# Editing a minibinder against an Aeromonas HEAT repeat protein

A tryptophan on one of the target's helices is this site's landmark, with small alanines and positively charged side chains nearby. The target is a HEAT repeat domain-containing protein from Aeromonas, possibly a single domain of it.

Target sequence: MSGNSMPVNYQQRYDAENPNTPLLTLEALASSDDPGVRIAVARNKSTPIEALLLLSKDRIAKVKSGAIETLCTKAEMATLSHDHQMLLSRGVPSRIIESLAKNDNLAQDVFAHLAKASKNVRYNIARNKATPAGILLSIIVSDKDINVYAAAWSTASEFEPSYWERSYSLKEWSLDMPIDGNITLGDALLDKRLQALYQTLLSSELSAQICASTEATSQDLASPRTRLLRM

Starting binder: MSQIVEDVLPFIKAQNAPNGKDVERLEKKTDEKDVLLQVFKQDDGSLMMALIIYDKDTNDSEAEVYDEAEIGKKEYEKHLKEAKKQF

Predicted complex (target, then binder):
């Protein structure tokens, strides 16, 4: 009566639990009739994000919660393709989007999108040190939620002047950049009475401009005669 | 105090009393709310208060700021007295 054959589904559960199982096999197992197999696929770190998104809508609570947990971990911790960043940034359970906002390796357009999302997402963006400098500064002056703009200010206050010099040189921000209509970042900072931050940014702009001018002057060194004529 | 309140207070100080010295602090924590009253003494000797209320259920904060130099001593003390009823 007994044999060496495995019961039906034990091989599927083994394959679903194995992180080395081929991705196409994990995709197929995500549609198994056995909830135990779908739970194992939902918890597998190798399961494709598209399959996990389907499992996050599963009628079985343990399948749904397992998929959401795995997606939250990937959203926060993984290096994601741009397509996956976009996919996880909208139209998914809010916990996944909130987890994505903690990821320090996102494209700038994804950061910009998340900075316009729900309060909890914007708060996570405001506390994320990888948020582009221009987006962080825009949150400080434009966000309506005090939890969000105070967090962004706190994050900004942790950066050294060299951070602002580099980000200015990379064109990530300027005090003249528009915030709303004709209102500039500099105007908005002063309107909010953030004098110390304004002065830090102004000094960093000037310092970056001086470095660029010194570089150009070194390259433009000509005969003393040419320099004299330029007086 | 929640991280929310610890983010909000330094921002309010930077905005309203950057050189202010701490002279009084009252805290109250319940299951529903964190409440903080901070009083600063400004360089000219006048007082400024910040009342911060963080609602844990809604995840919303409110801040009320009153500057003695701006509204006068009598009106300032009225707001201070009302704020202290939270505690």
């Amino acid at each position: 009566m007994s044999g060496n054959s495995m019961p039906v589904n034990y091989q599927q559960r083994y394959d679903a639990e194995n992180p080395n199982t081929p991705l196409l096999t994990l995709e197929a197992l995500a549609s198994s009739d056995d909830p135990g197999v779908r739970i194992a696929v939902a918890r597998n770190k190798s399961t494709p994000i598209e399959a996990l998104l389907l499992l996050s809508k599963d009628r079985i609570a343990k399948v749904k919660s397992g998929a959401i947990e795995t997606l939250c971990t990937k959203a926060e911790m993984a290096t994601l393709s741009h397509d996956h960043q976009m996919l996880l940034s909208r139209g998914v359970p809010s916990r996944i989007i909130e987890s994505l906002a903690k990821n320090d390796n996102l494209a700038q357009d994804v950061f910009a999108h998340l900075a316009k999302a729900s309060k909890n997402v914007r708060y996570n963006i405001a506390r994320n040190k990888a948020t582009p400098a221009g987006i962080l500064l825009s949150i400080i002056v434009s966000d309506k939620d005090i939890n969000v703009y105070a967090a962004a200010w706190s994050t900004a206050s942790e950066f050294e002047p060299s951070y602002w010099e580099r980000s200015y040189s990379l064109k990530e921000w300027s005090l003249d950049m528009p915030i709303d209509g004709n209102i500039t970042l500099g105007d908005a900072l002063l309107d909010k009475r953030l004098q110390a931050l304004y002065q830090t940014l102004l000094s960093s702009e000037l310092s970056a401009q001086i470095c660029a001018s010194t570089e150009a002057t070194s390259q433009d060194l000509a005969s003393p005669r040419t320099r004299l004529l330029r007086m | 105090m929640s991280q929310i309140v610890e983010d909000v207070l330094p921002f309010i100080k930077a905005q309203n009393a950057p050189n202010g010295k701490d002279v009084e602090r009252l805290e109250k924590k319940t299951d529903e709310k964190d409440v903080l009253l901070q009083v600063f003494k400004q360089d000219d000797g006048s007082l400024m208060m910040a009342l911060i209320i963080y609602d844990k259920d809604t995840n919303d904060s409110e801040a009320e700021v009153y500057d003695e130099a701006e509204i006068g001593k009598k009106e300032y003390e009225k707001h201070l007295k009302e704020a202290k009823k939270q505690f």

All structures and outcomes here are computed predictions, untested by experiment. Each candidate is made from, and compared with, the template, meaning the best design so far. The binder has 87 residues, and every residue numbered above 100 is the target's.

## N to Y at position 16

N16, in the binder's first helix, hydrogen-bonds to R193 in a target loop. The predicted effect of tyrosine on binding is neutral, so the template stays. Y16 packs against R193 instead, which may offset the lost bond.

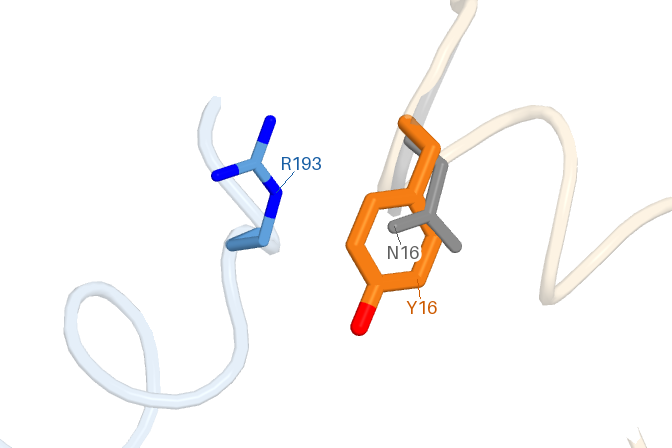
N to Y at position 16 beside R193, with the old side chain gray, the new one orange and target residues blue. Only one of the repeated predictions is pictured each time, with dashes for its possible hydrogen bonds; the description keeps to bonds found in a majority of the models.

## S to V at position 61

S61, on the fourth strand, hydrogen-bonds to N147. With valine, the model expects binding to fall, and the edit is dropped. V61 rests against I146 and N147, but its lack of a hydroxyl probably leaves the N147 amide less well satisfied.

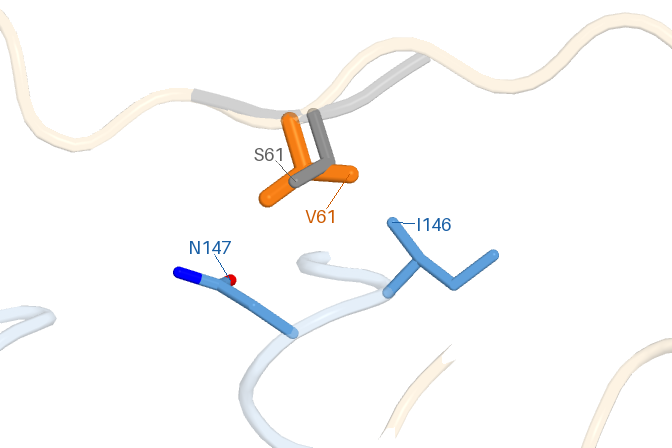
S to V at position 61, with I146 and N147.

## Q to N at position 3, D to F at 7, S to Q at 61

Q3 leans on R127, and S61 bonds to N147. D7 forms a salt bridge with R127, hydrogen-bonds to Y123 and touches A150 and A151. This candidate is predicted to bind far worse and is discarded. The model cannot place it reliably. Replacing a charged anchor with a bulky ring is a plausible cause, though no edit is isolated.

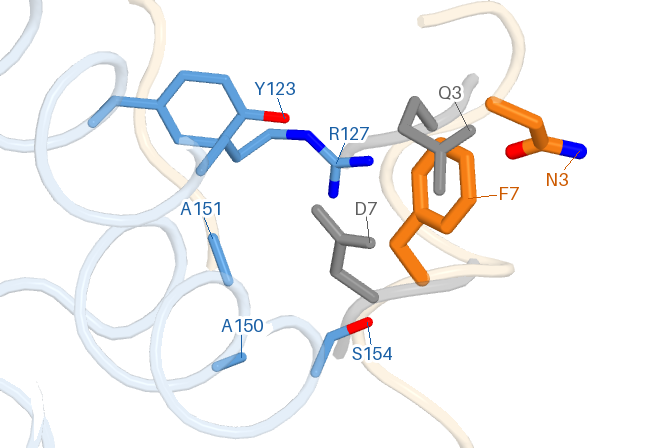
D to F at position 7 and Q to N at 3, laid onto the earlier pose with Y123, R127, A150, A151 and S154.

## Q to W at position 3, V to L at 8, Q to Y at 15

Q3 touches R127 and V8 touches I146. Q15 hydrogen-bonds to the K192 backbone, lies against R193 and bonds to it through its own backbone. With these edits, predicted binding is far worse, and the template stays. No trustworthy pose emerges, so crowding by the larger side chains is only a guess.

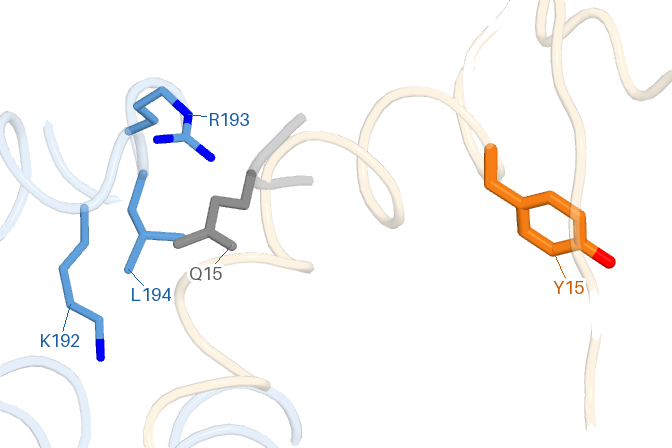
Q to Y at position 15, laid onto the earlier pose with K192, R193 and L194.

## L to K at position 26

L26, on the first strand, makes no lasting target contact. In predicted binding, the candidate matches the template, which stays. K26 is also away from the interface, which likely explains the tie.

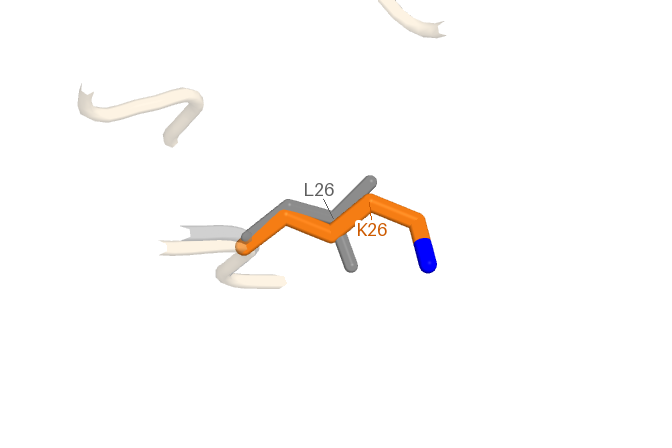
L to K at position 26, with no target residue close enough to draw.

## P to I at position 10, I to A at 12, Q to K at 15

P10 sits against W153, I12 grazes I146, and Q15 holds the loop at K192 and R193. The prediction suggests weaker binding, so these edits are dropped. I10 still meets W153, but A12 loses contact, K15 only brushes the loop, and D7 loses its Y123 bond. Lysine may be a poor fit beside positive residues, though the edits cannot be separated.

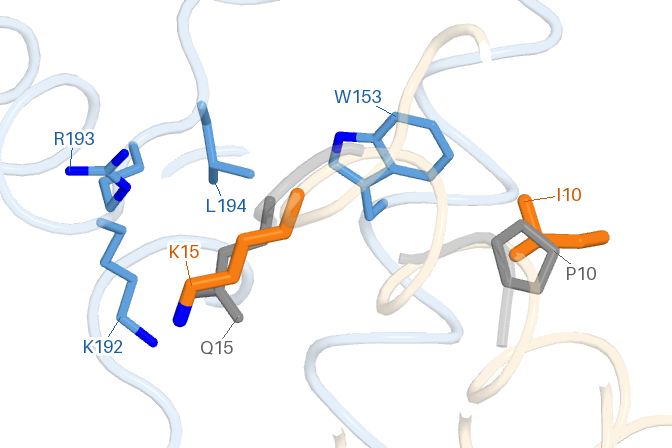
Q to K at position 15 and P to I at 10, with W153, K192, R193 and L194.

## D to Q at position 7, A to Y at 14, A to Y at 63

D7 pairs with R127, A14 touches W153, and A63 skims I146. The predicted effect is a reduction in binding, and the template stays. Y14 reaches L194, A196 and the L197 backbone, while Y63 packs against I146. However, Q7 keeps the Y123 bond without the salt bridge, and Q15 lets go of R193. Those losses may outweigh the added surface.

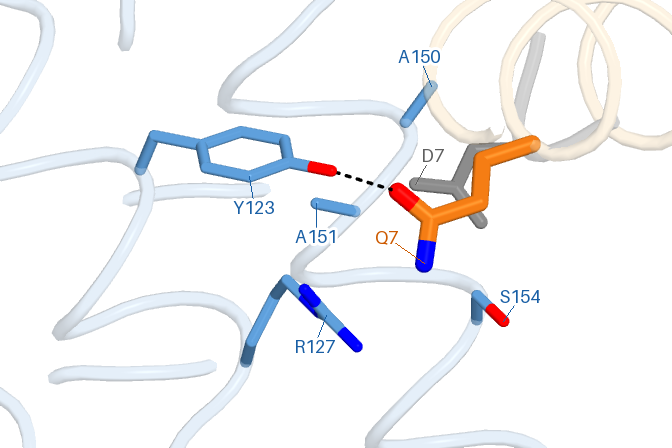
D to Q at position 7, with Y123, R127, A150, A151 and S154.

## V to I at position 8

V8, in the first helix, packs against I146. With isoleucine, the model expects binding to rise, and this becomes the template. I8 keeps I146 and also reaches A150, so its extra carbon probably fills a small hydrophobic gap.

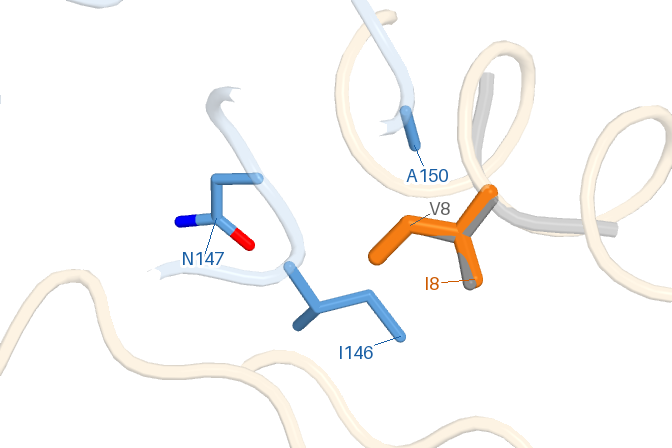
V to I at position 8, with I146, N147 and A150.

## P to A at position 10, N to Y at 16, Q to K at 42

P10 touches W153, N16 bonds to R193, and Q42, on the second strand, has no stable target contact. This candidate is predicted to bind better, and all its edits carry forward. A10 stays against W153, Y16 lies on R193, and K42 remains uninvolved. D7 trades its Y123 bond for one to S154, and Q3 leaves R127.

Removing proline may relax the helix, and tyrosine alone was neutral earlier. Still, no candidate isolates alanine, and the set with isoleucine here fared worse, so the credit stays with the group.

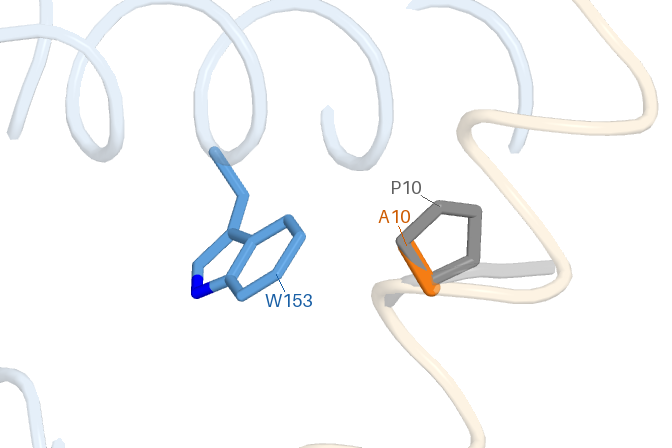
P to A at position 10, with W153.

## Q to L at position 15

Q15 still hydrogen-bonds to K192 and R193. With leucine in place, predicted binding is worse, and glutamine stays. L15 packs against R193 and L194 but makes neither bond. This loop appears to value polar pairing over added hydrophobic contact.

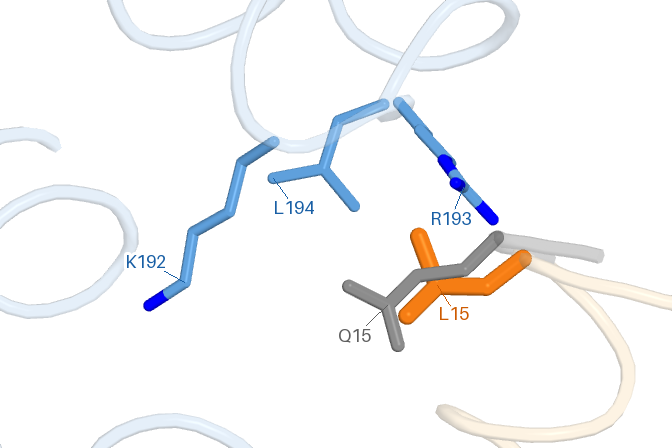
Q to L at position 15, with K192, R193 and L194.

## N to Q at position 59

N59, on the fourth strand, bonds through its backbone to K119 and N147, rests on K119 and hydrogen-bonds to N120. The candidate's predicted binding matches that of the template, which stays. Q59 keeps only the backbone bonds, suggesting that they matter more than the side chain.

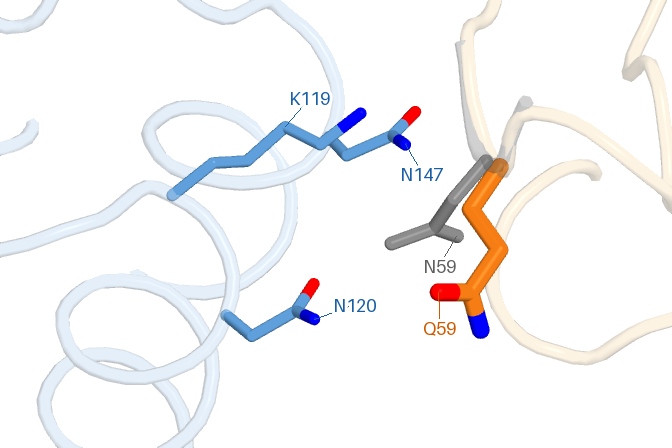
N to Q at position 59, with K119, N120 and N147.

## I to V at position 4, D to E at 7, A to K at 10

I4 packs against Y123 and N147, D7 engages R127, A150 and S154, and A10 touches W153. The model suggests about equally strong binding, so nothing carries forward. V4 and K10 keep the same partners. E7 retains the salt bridge while shifting to Y123 and A151, and Q3 bonds to R127. Conserving the negative charge may explain the tolerance.

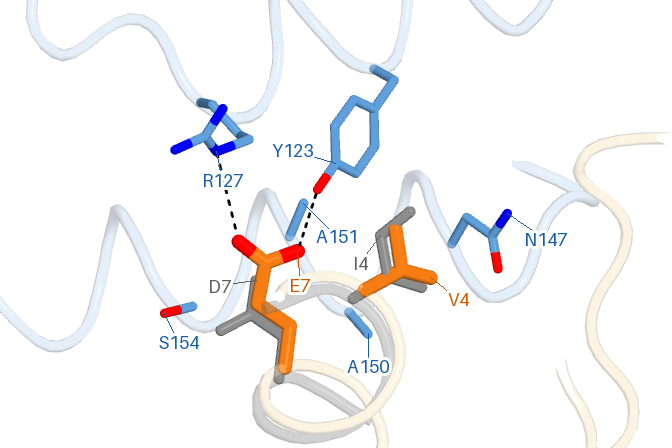
D to E at position 7 and I to V at 4, with Y123, R127, N147, A150, A151 and S154.

## Y to W at position 16, D to E at 57, H to K at 79

Y16 lies on R193, while D57, in a loop, and H79, in the second helix, make no lasting target contact. The predicted effect is neutral, and the template stays. W16 also lies on R193, apparently gaining nothing from its size, and E57 and K79 remain off the interface.

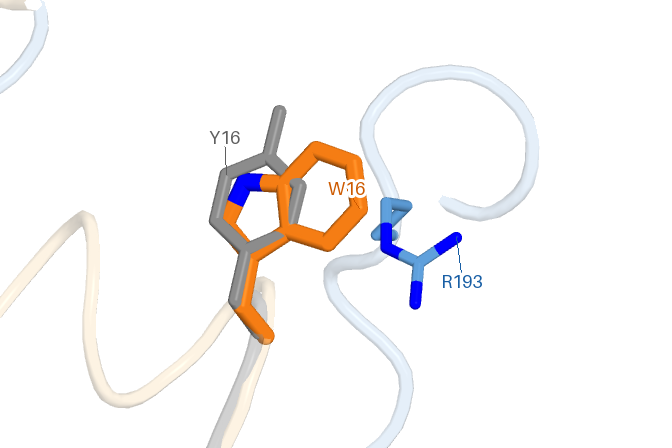
Y to W at position 16, with R193.

## F to M at position 11, N to T at 59, A to M at 63

F11 nestles among Y149, A150, W153 and L194. N59 engages K119, N120 and N147, and A63 skims I146. The model expects binding to fall, so the edits are dropped. M11 keeps the same neighbours, T59 keeps only the backbone bonds, M63 meets I146, and Q15 gains L194. The contacts offer no clear explanation, though flexible methionine may fit less snugly than a ring.

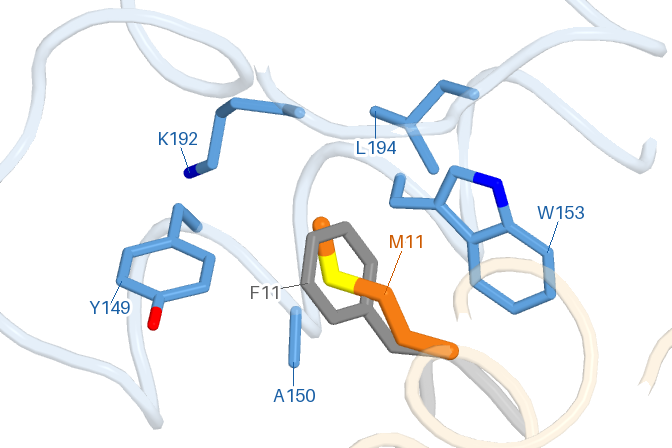
F to M at position 11, with Y149, A150, W153, K192 and L194.

## M to V at position 48, D to N at 55, D to N at 60

M48 and D55, on the third strand, lack stable target contacts. D60 forms a salt bridge with K119 but sits near the like-charged D145. Predicted binding is about the same, and the template stays. V48 and N55 remain uninvolved, while N60 hydrogen-bonds to K119. Losing attraction and repulsion together may roughly cancel out.

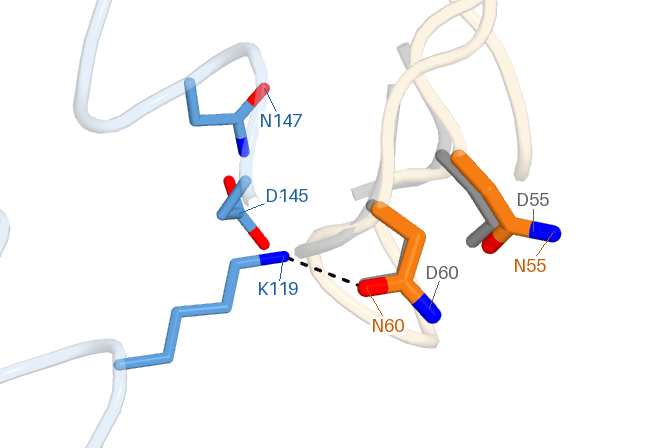
D to N at positions 60 and 55, with K119, D145 and N147.

## What this target wants

The best design carries I8, A10, Y16 and K42. It has a confidently modelled interface and is predicted to bind better than the start.

Final binder: MSQIVEDILAFIKAQYAPNGKDVERLEKKTDEKDVLLQVFKKDDGSLMMALIIYDKDTNDSEAEVYDEAEIGKKEYEKHLKEAKKQF

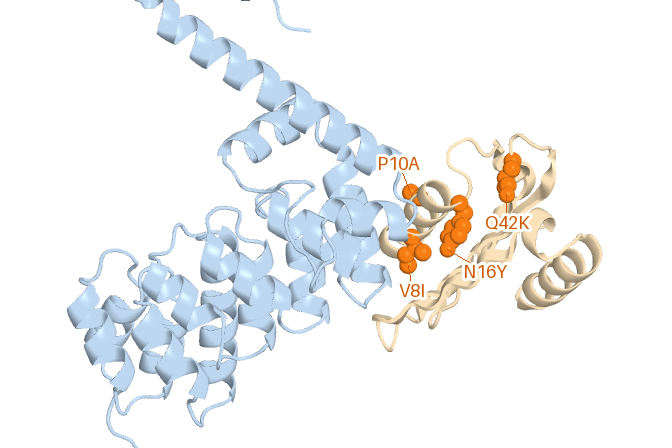
The final complex, with the target pale blue, the binder pale orange and side chains that differ from the start as orange spheres.

The predictions favor a hydrophobic face on the binder's first helix: isoleucine at 8 against I146 and A150, and probably phenylalanine at 11 beside W153. I4, A10 and A14 complete that face. Around it, they favor an acidic residue at 7 for R127, glutamine at 15 for the K192 backbone, and serine at 61 for N147. Position 59 seems to contribute mainly through its backbone, while 16 and 60 tolerate some variety.

The predictions argue against trading the hydrogen bonds at 15 or 61 for hydrophobic packing. Less certainly, because those edits came in groups, they discourage removing the charge at 7 or enlarging several interface side chains at once.